# Mutating a helical minibinder against a DUF1499 protein

The starting design is a 67-residue minibinder that lays two helices against a DUF1499 domain-containing protein from a Bdellovibrionales bacterium. All structures and binding outcomes here are computed predictions, and none comes from an experiment.

Target sequence: MGLYPPLINDITTDYQNPPAFLFHAKEEPKRTWTYPQEQAKDQKKNYPEVQPLEGPSDMSADQVFVVVLEVAREQKDWKILFTDKDNRRIEGSAVTALLRFRDDFAIEVRTFAEGDIPAKTQVHMRSKSRLGRSDFGANSKRIVSFFAQVKKRFSQGN

Starting design: DELEESVAEFRFLGQVFADDVEYYRARPDLLDERDLREVRAMEILVRINRRAADILAEILRRKRAAA

This is the structural model for those sequences.
Amino acid sequence: MGLYPPLINDITTDYQNPPAFLFHAKEEPKRTWTYPQEQAKDQKKNYPEVQPLEGPSDMSADQVFVVVLEVAREQKDWKILFTDKDNRRIEGSAVTALLRFRDDFAIEVRTFAEGDIPAKTQVHMRSKSRLGRSDFGANSKRIVSFFAQVKKRFSQGN
Amino acid sequence: DELEESVAEFRFLGQVFADDVEYYRARPDLLDERDLREVRAMEILVRINRRAADILAEILRRKRAAA
Repeated sequence: MGLYPPLINDITTDYQNPPAFLFHAKEEPKRTWTYPQEQAKDQKKNYPEVQPLEGPSDMSADQVFVVVLEVAREQKDWKILFTDKDNRRIEGSAVTALLRFRDDFAIEVRTFAEGDIPAKTQVHMRSKSRLGRSDFGANSKRIVSFFAQVKKRFSQGN
Repeated sequence: DELEESVAEFRFLGQVFADDVEYYRARPDLLDERDLREVRAMEILVRINRRAADILAEILRRKRAAA
């Protein structure tokens, strides 16, 4: 437990294959969109609660994506900028409360096959700030809060 | 004690934001109008954290003088 927040502001559920900012990179090619791998240890230490969300075993990846997109559209202060239904990807932006700092996010619904085991579905998300060094936990909170809402929607059925 | 830690924390955060402001203001070609609004928000955070640190440091000074 440090006295200070970590100086990181780019948070991902997958360090090996971070959700990409493909649409953002085309729109703002002069900004850096690469996940800073040197900061992954700090993320793991300070924000261990940021994990992929497991999709229900009785839902296809496309069904999971529909729910994810519906919940994403319900978020206050989010703008959905790009949706790719074929690859189950969403890119957008969000603003923080009060001071209105801009953050960008990318959401991917992925399938993972392991031998004879049926494919598992996971929801992955990356959320990063545009400026500064520390987000004071804003991006991790966004991911965790959003996933909690999606998970609740799964249990409400259908 | 807790007051000493709080003073140090606010001093640190104030300096983090001040360094960020200095970095961006030295590089205006990196900033559009929306970025400048966010840099101004960082300047507000510098003042808030430094003011909080000053207030808590004075409380600590008074507490120690009374002991």

On helix 1, binder Glu5, Glu9, Phe12, Leu13 and Val16 cover the target's Leu3, Tyr4, Pro5 and Leu7. Binder Phe17 meets target Phe136, binder Asp19 and Asp20 form salt bridges with target Arg133, and binder Tyr24 rests on target Leu131. On helix 2, Asp35 and Glu38 pair with target Arg102, while binder Ala41, Met42 and Leu45 gather around target Phe101.

Each variant is made from, and compared with, the parent sequence, meaning the best design so far.

## A8G

With A8G in helix 1, predicted binding is essentially unchanged. Binder Ala8 only grazes target Tyr4, whereas glycine makes a backbone hydrogen bond to it. Glycine's cost to helix stability may offset that bond. The parent sequence keeps alanine.

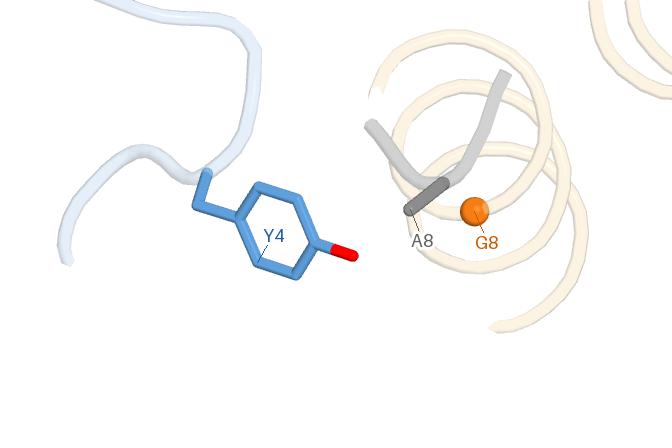
A8G beside target Tyr4, with the old side chain in gray, the new in orange and the target in blue. In every panel, a dashed line is a polar contact in that particular model; the description keeps to bonds found in a majority of the models.

## E5A, F12K and V16R

Together, E5A, F12K and V16R reduce predicted binding. The original residues touch target Leu3, Tyr4 and Leu7, respectively, and the variant cannot be placed reliably. Positive charges probably suit this largely nonpolar stretch poorly, especially with target Arg133 nearby.

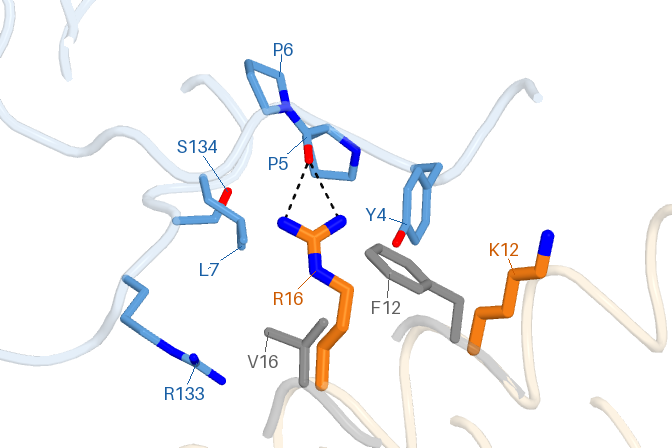
V16R and F12K with target Tyr4, Pro5, Leu7 and Arg133.

## D32Q, D35T and E38I

Predicted binding is greatly reduced by D32Q, D35T and E38I. Binder Asp32, in the loop, only brushes target Arg102, but binder Asp35 and Glu38 both form salt bridges with it. No dependable pose emerges, plausibly because that arginine loses its acidic partners all at once.

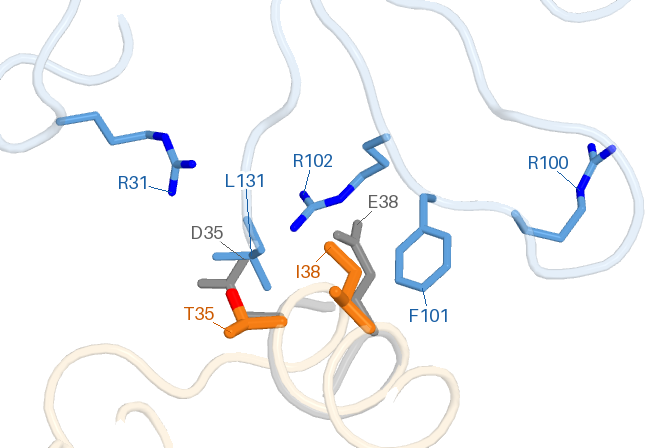
E38I and D35T laid onto the parent's pose, near target Phe101, Arg102 and Leu131.

## Y24R

Y24R alone sharply reduces predicted binding. Binder Tyr24 lies against target Leu131 and hydrogen-bonds to the backbone of target Gly132. The variant's placement is uncertain, but a long, charged side chain may be a poor fit beside a leucine in an arginine-bearing loop.

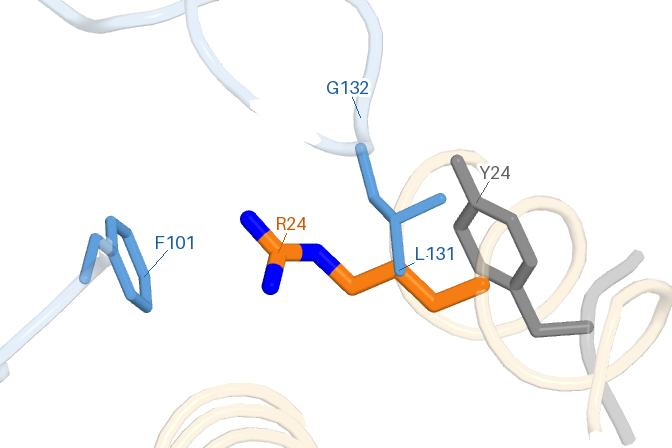
Y24R with target Phe101, Leu131 and Gly132.

## E9Q and F12Y

Pairing E9Q with F12Y improves predicted binding. Binder Gln9 keeps the contact with target Leu3 but drops the one with Tyr4, and binder Tyr12 sits against target Tyr4 as phenylalanine does. These contacts do not explain the gain or single out either mutation. Both enter the parent sequence.

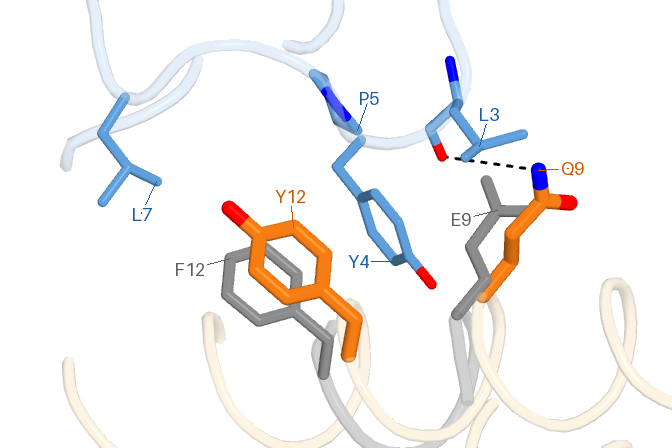
F12Y and E9Q with target Leu3, Tyr4, Pro5 and Leu7.

## L13I and D20N

The variant carrying L13I and D20N has reduced predicted binding. Binder Ile13 still reaches target Phe136 but loses Pro5. Binder Asn20 stays against target Gly132, yet the salt bridges from binder positions 19 and 20 to target Arg133 disappear. Lost packing and lost charge pairing could both contribute.

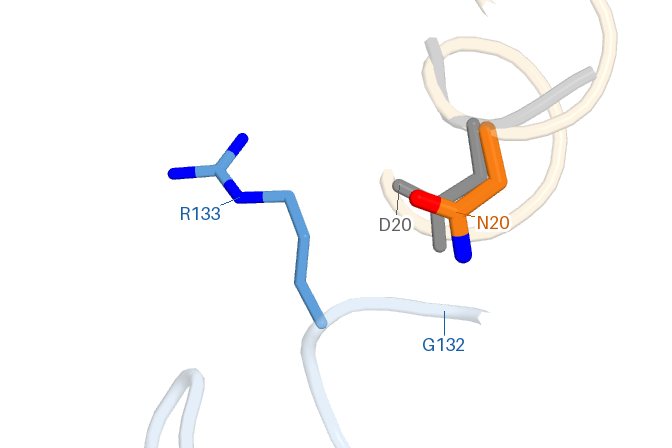
D20N with target Gly132 and Arg133.

## D20N

On its own, D20N greatly reduces predicted binding and leaves no trustworthy pose. The neutral amide cannot replace aspartate's salt bridge to target Arg133, on which this parent sequence appears to depend. Why the loss is milder alongside L13I is unclear.

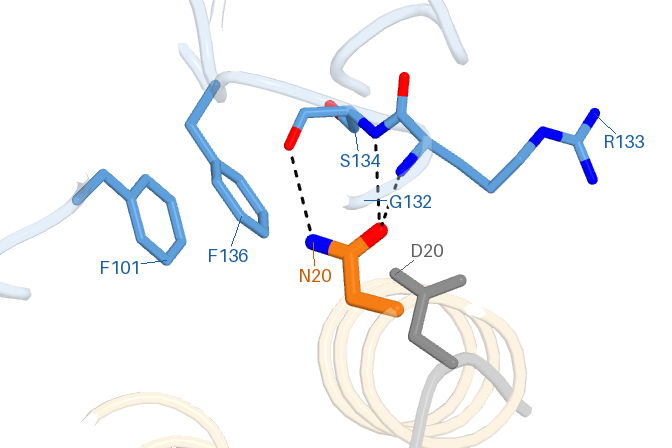
D20N among target Gly132, Arg133, Ser134 and Phe136.

## Y12Q and D35N

A large reduction in predicted binding follows Y12Q and D35N. Binder position 12 gives up its packing against target Tyr4 and merely skims Leu3. Binder position 35 trades salt bridges with target Arg31 and Arg102 for a hydrogen bond to Arg102. Both helices probably lose some grip.

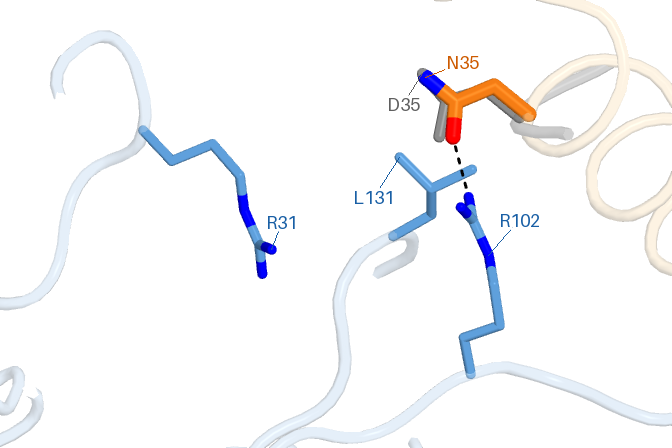
D35N with target Arg31, Arg102 and Leu131.

## R34V and L45W

R34V and L45W, both in helix 2, reduce predicted binding. Valine removes a positive charge near target Arg102, and binder Asp32 gains salt bridges to target Arg31 and Arg102. However, binder Trp45 touches target Leu98 and Leu99, where leucine touches Leu99 and Phe101. The bulky ring may fit poorly enough to outweigh the better charge balance, though neither mutation is tested alone.

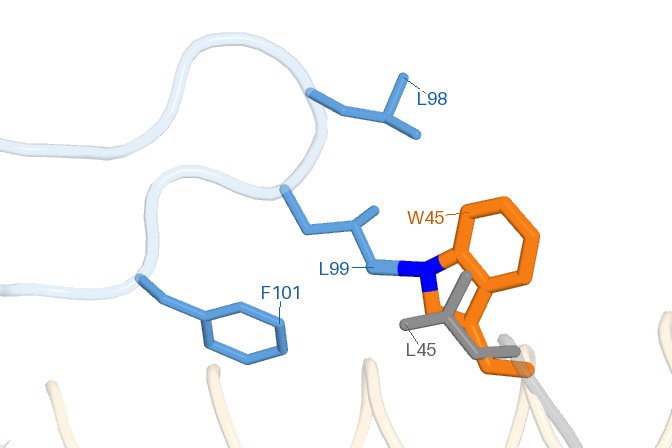
L45W with target Leu98, Leu99 and Phe101.

## Y24R, D35G and E38L

Predicted binding is strongly reduced with Y24R, D35G and E38L, and the binder finds no convincing position. Y24R is already costly alone. The other mutations remove acids that pair with target Arg31 and Arg102, and glycine may also loosen helix 2.

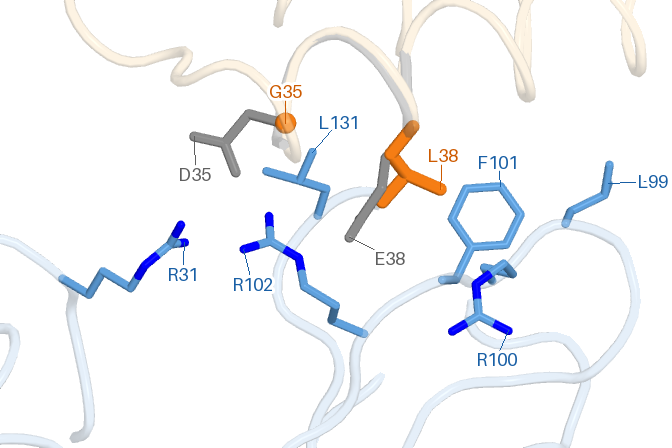
E38L and D35G laid onto the parent's pose, near target Arg31, Phe101, Arg102 and Leu131.

## D20S

D20S reduces predicted binding by a wide margin. The short, neutral serine hardly reaches target Gly132 and Arg133, giving up both packing and a salt bridge. A new bridge from binder Asp32 to target Arg102 apparently cannot compensate.

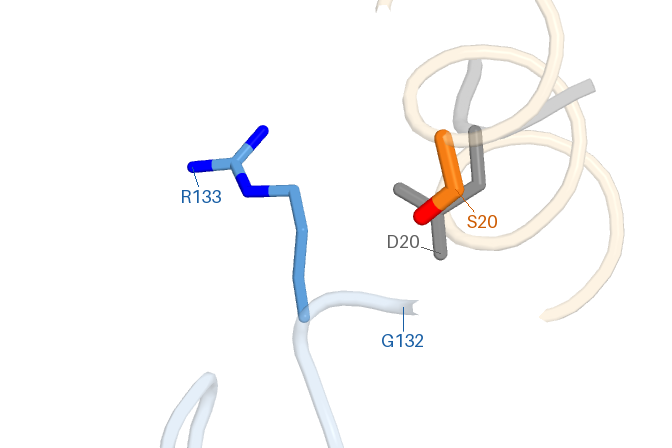
D20S with target Gly132 and Arg133.

## D20N, Y24S and E38D

Predicted binding is improved by D20N, Y24S and E38D, and all three join the parent sequence. Binder Asn20 replaces the salt bridge with hydrogen bonds to the backbone of target Arg133 and Ser134. Binder Ser24 preserves tyrosine's contacts with target Leu131 and Gly132, while binder Asp38 retains only target Phe101.

Elsewhere, binder Glu5, Val16 and Tyr23 gain packing against target Tyr4, Phe136 and Gly132, respectively. Binder Asp19 loses its salt bridge, and binder Ala41 and Leu45 leave target Phe101. The smaller residues at 24 and 38 may let helix 1 settle where asparagine can reach the target backbone, which would explain why D20N fares so differently in this company.

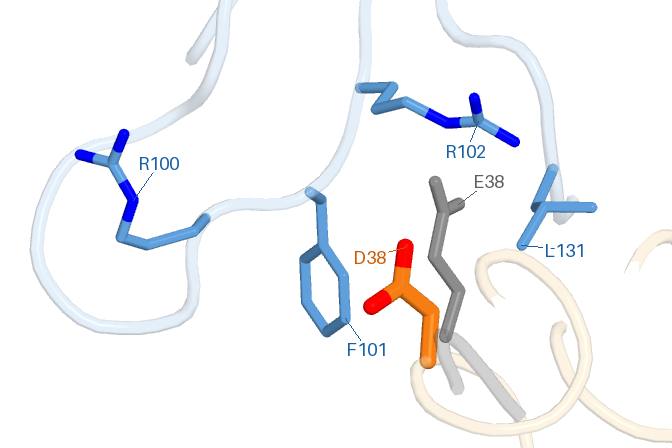
E38D with target Arg100, Phe101, Arg102 and Leu131.

## S24T and R34L

Combining S24T with R34L greatly reduces predicted binding. Binder Thr24 keeps serine's contacts, while binder Leu34 stays against target Arg102 but loses arginine's hydrogen bond to the backbone of target Arg100. That loss, or crowding by threonine's extra methyl, may matter, but the contacts do not account for so large a drop.

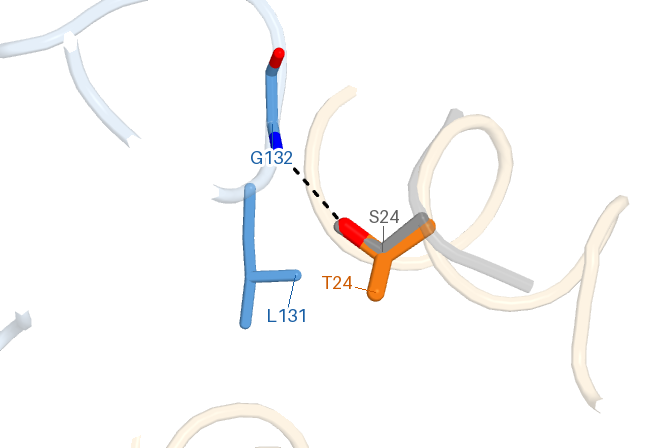
S24T with target Leu131 and Gly132.

## E5R, Y12F and R27A

With E5R, Y12F and R27A, predicted binding is reduced. Binder Arg5 loses glutamate's hydrogen bond and packing with target Tyr4. Binder Phe12 still packs but lacks the hydroxyl to bond with the backbone of target Pro5. Binder Arg27, in the loop, only grazes target Lys30 in the parent, so the lost hydrogen bonds seem the likelier cause.

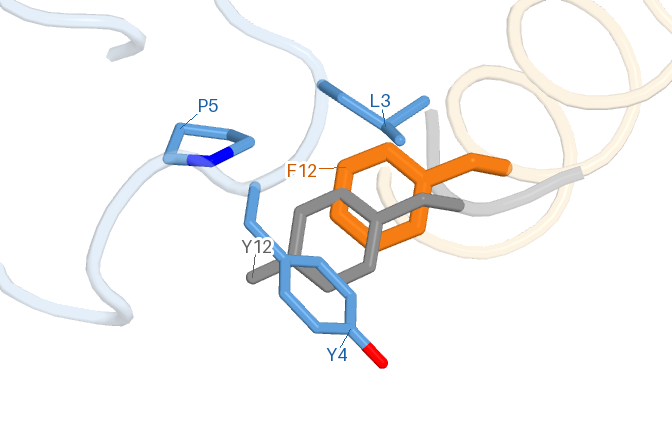
Y12F with target Leu3, Tyr4 and Pro5.

## E5Y

The single mutation E5Y reduces predicted binding. Tyrosine finds no lasting contact to replace glutamate's bond with target Tyr4. Binder Gln9, Leu13 and Val16 also lose target Tyr4, Pro5 and Leu7, respectively, suggesting that binder Glu5 holds this end of the helix in place.

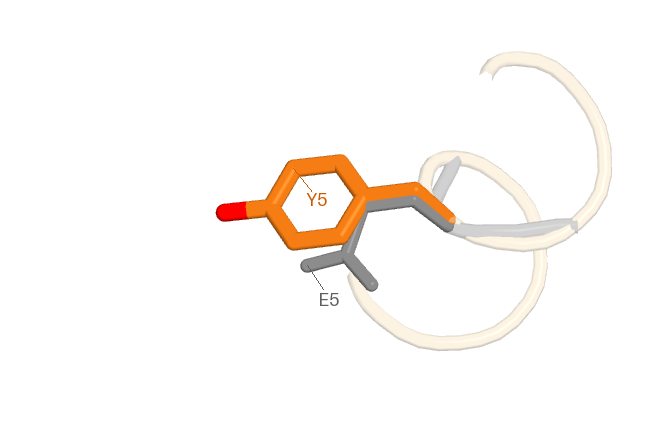
E5Y, with the old binder laid onto the new pose.

## Y12T and R34L

Predicted binding is reduced when Y12T accompanies R34L. Binder Thr12 touches target Tyr4 but no longer Pro5, and binder Leu34 lacks the bond to target Arg100. Target Tyr4 exchanges binder Glu5 and Gln9 for binder Val16 and Asp19, which suggests a rearranged and less favorable fit along helix 1.

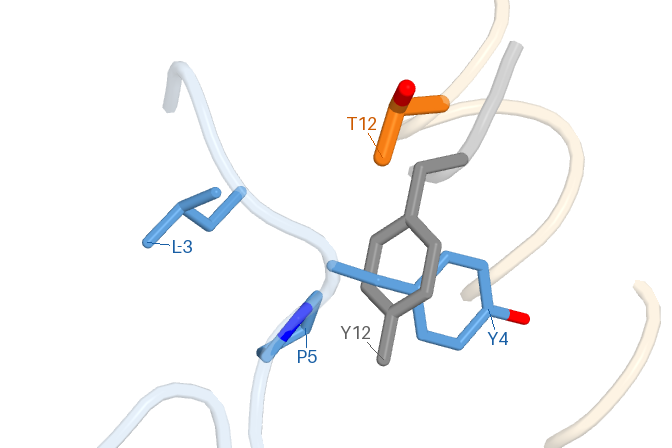
Y12T with target Leu3, Tyr4 and Pro5.

## F17W

F17W improves predicted binding and is carried forward. Binder Phe17 contacts target Phe136, whereas tryptophan reaches both Phe136 and Phe101. The larger ring probably helps by burying more nonpolar surface between these target aromatics.

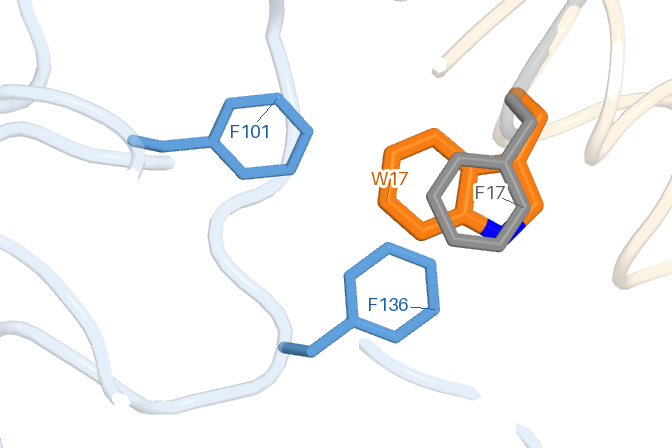
F17W with target Phe101 and Phe136.

## The final design and what this target wants

The best design carries E9Q, F12Y, F17W, D20N, Y24S and E38D. Its predicted binding is greatly improved over the start, and its interface is modelled with confidence.

Final design: DELEESVAQFRYLGQVWADNVEYSRARPDLLDERDLRDVRAMEILVRINRRAADILAEILRRKRAAA

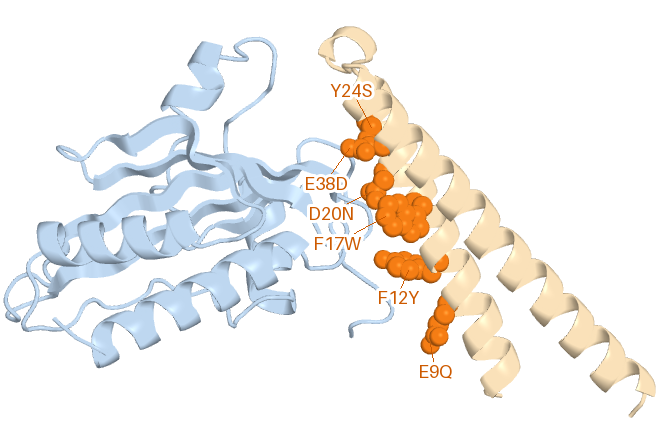
The final complex, with the target in pale blue, the binder in pale orange and side chains that differ from the start as orange spheres.

On binder helix 1, the predictions favor Glu5 to hydrogen-bond with target Tyr4, and Tyr12 to supply both a ring for packing and a hydroxyl for the backbone of target Pro5. Nonpolar Leu13 and Val16 and a large aromatic at binder position 17 cover the hydrophobic patch around target Phe136.

Against the target loop from Leu131 to Ser134, they favor compact hydrogen-bonding residues, binder Asn20 and Ser24, introduced together with Asp38. Where the binder retains Tyr24 and Glu38, position 20 does better as aspartate. In the binder's loop and helix 2, the favored design offers acidic Asp32 and Asp35 to the target's arginines, Arg34 to the backbone of target Arg100, and nonpolar Met42 to target Phe101 and Leu131.

The predictions disfavor tyrosine at binder position 5, arginine at 24 and neutralizing position 20 alone. On the less direct evidence of combined mutations, they also argue against removing the ring at 12, replacing Arg34 with a hydrophobic residue, or stripping the acids from helix 2.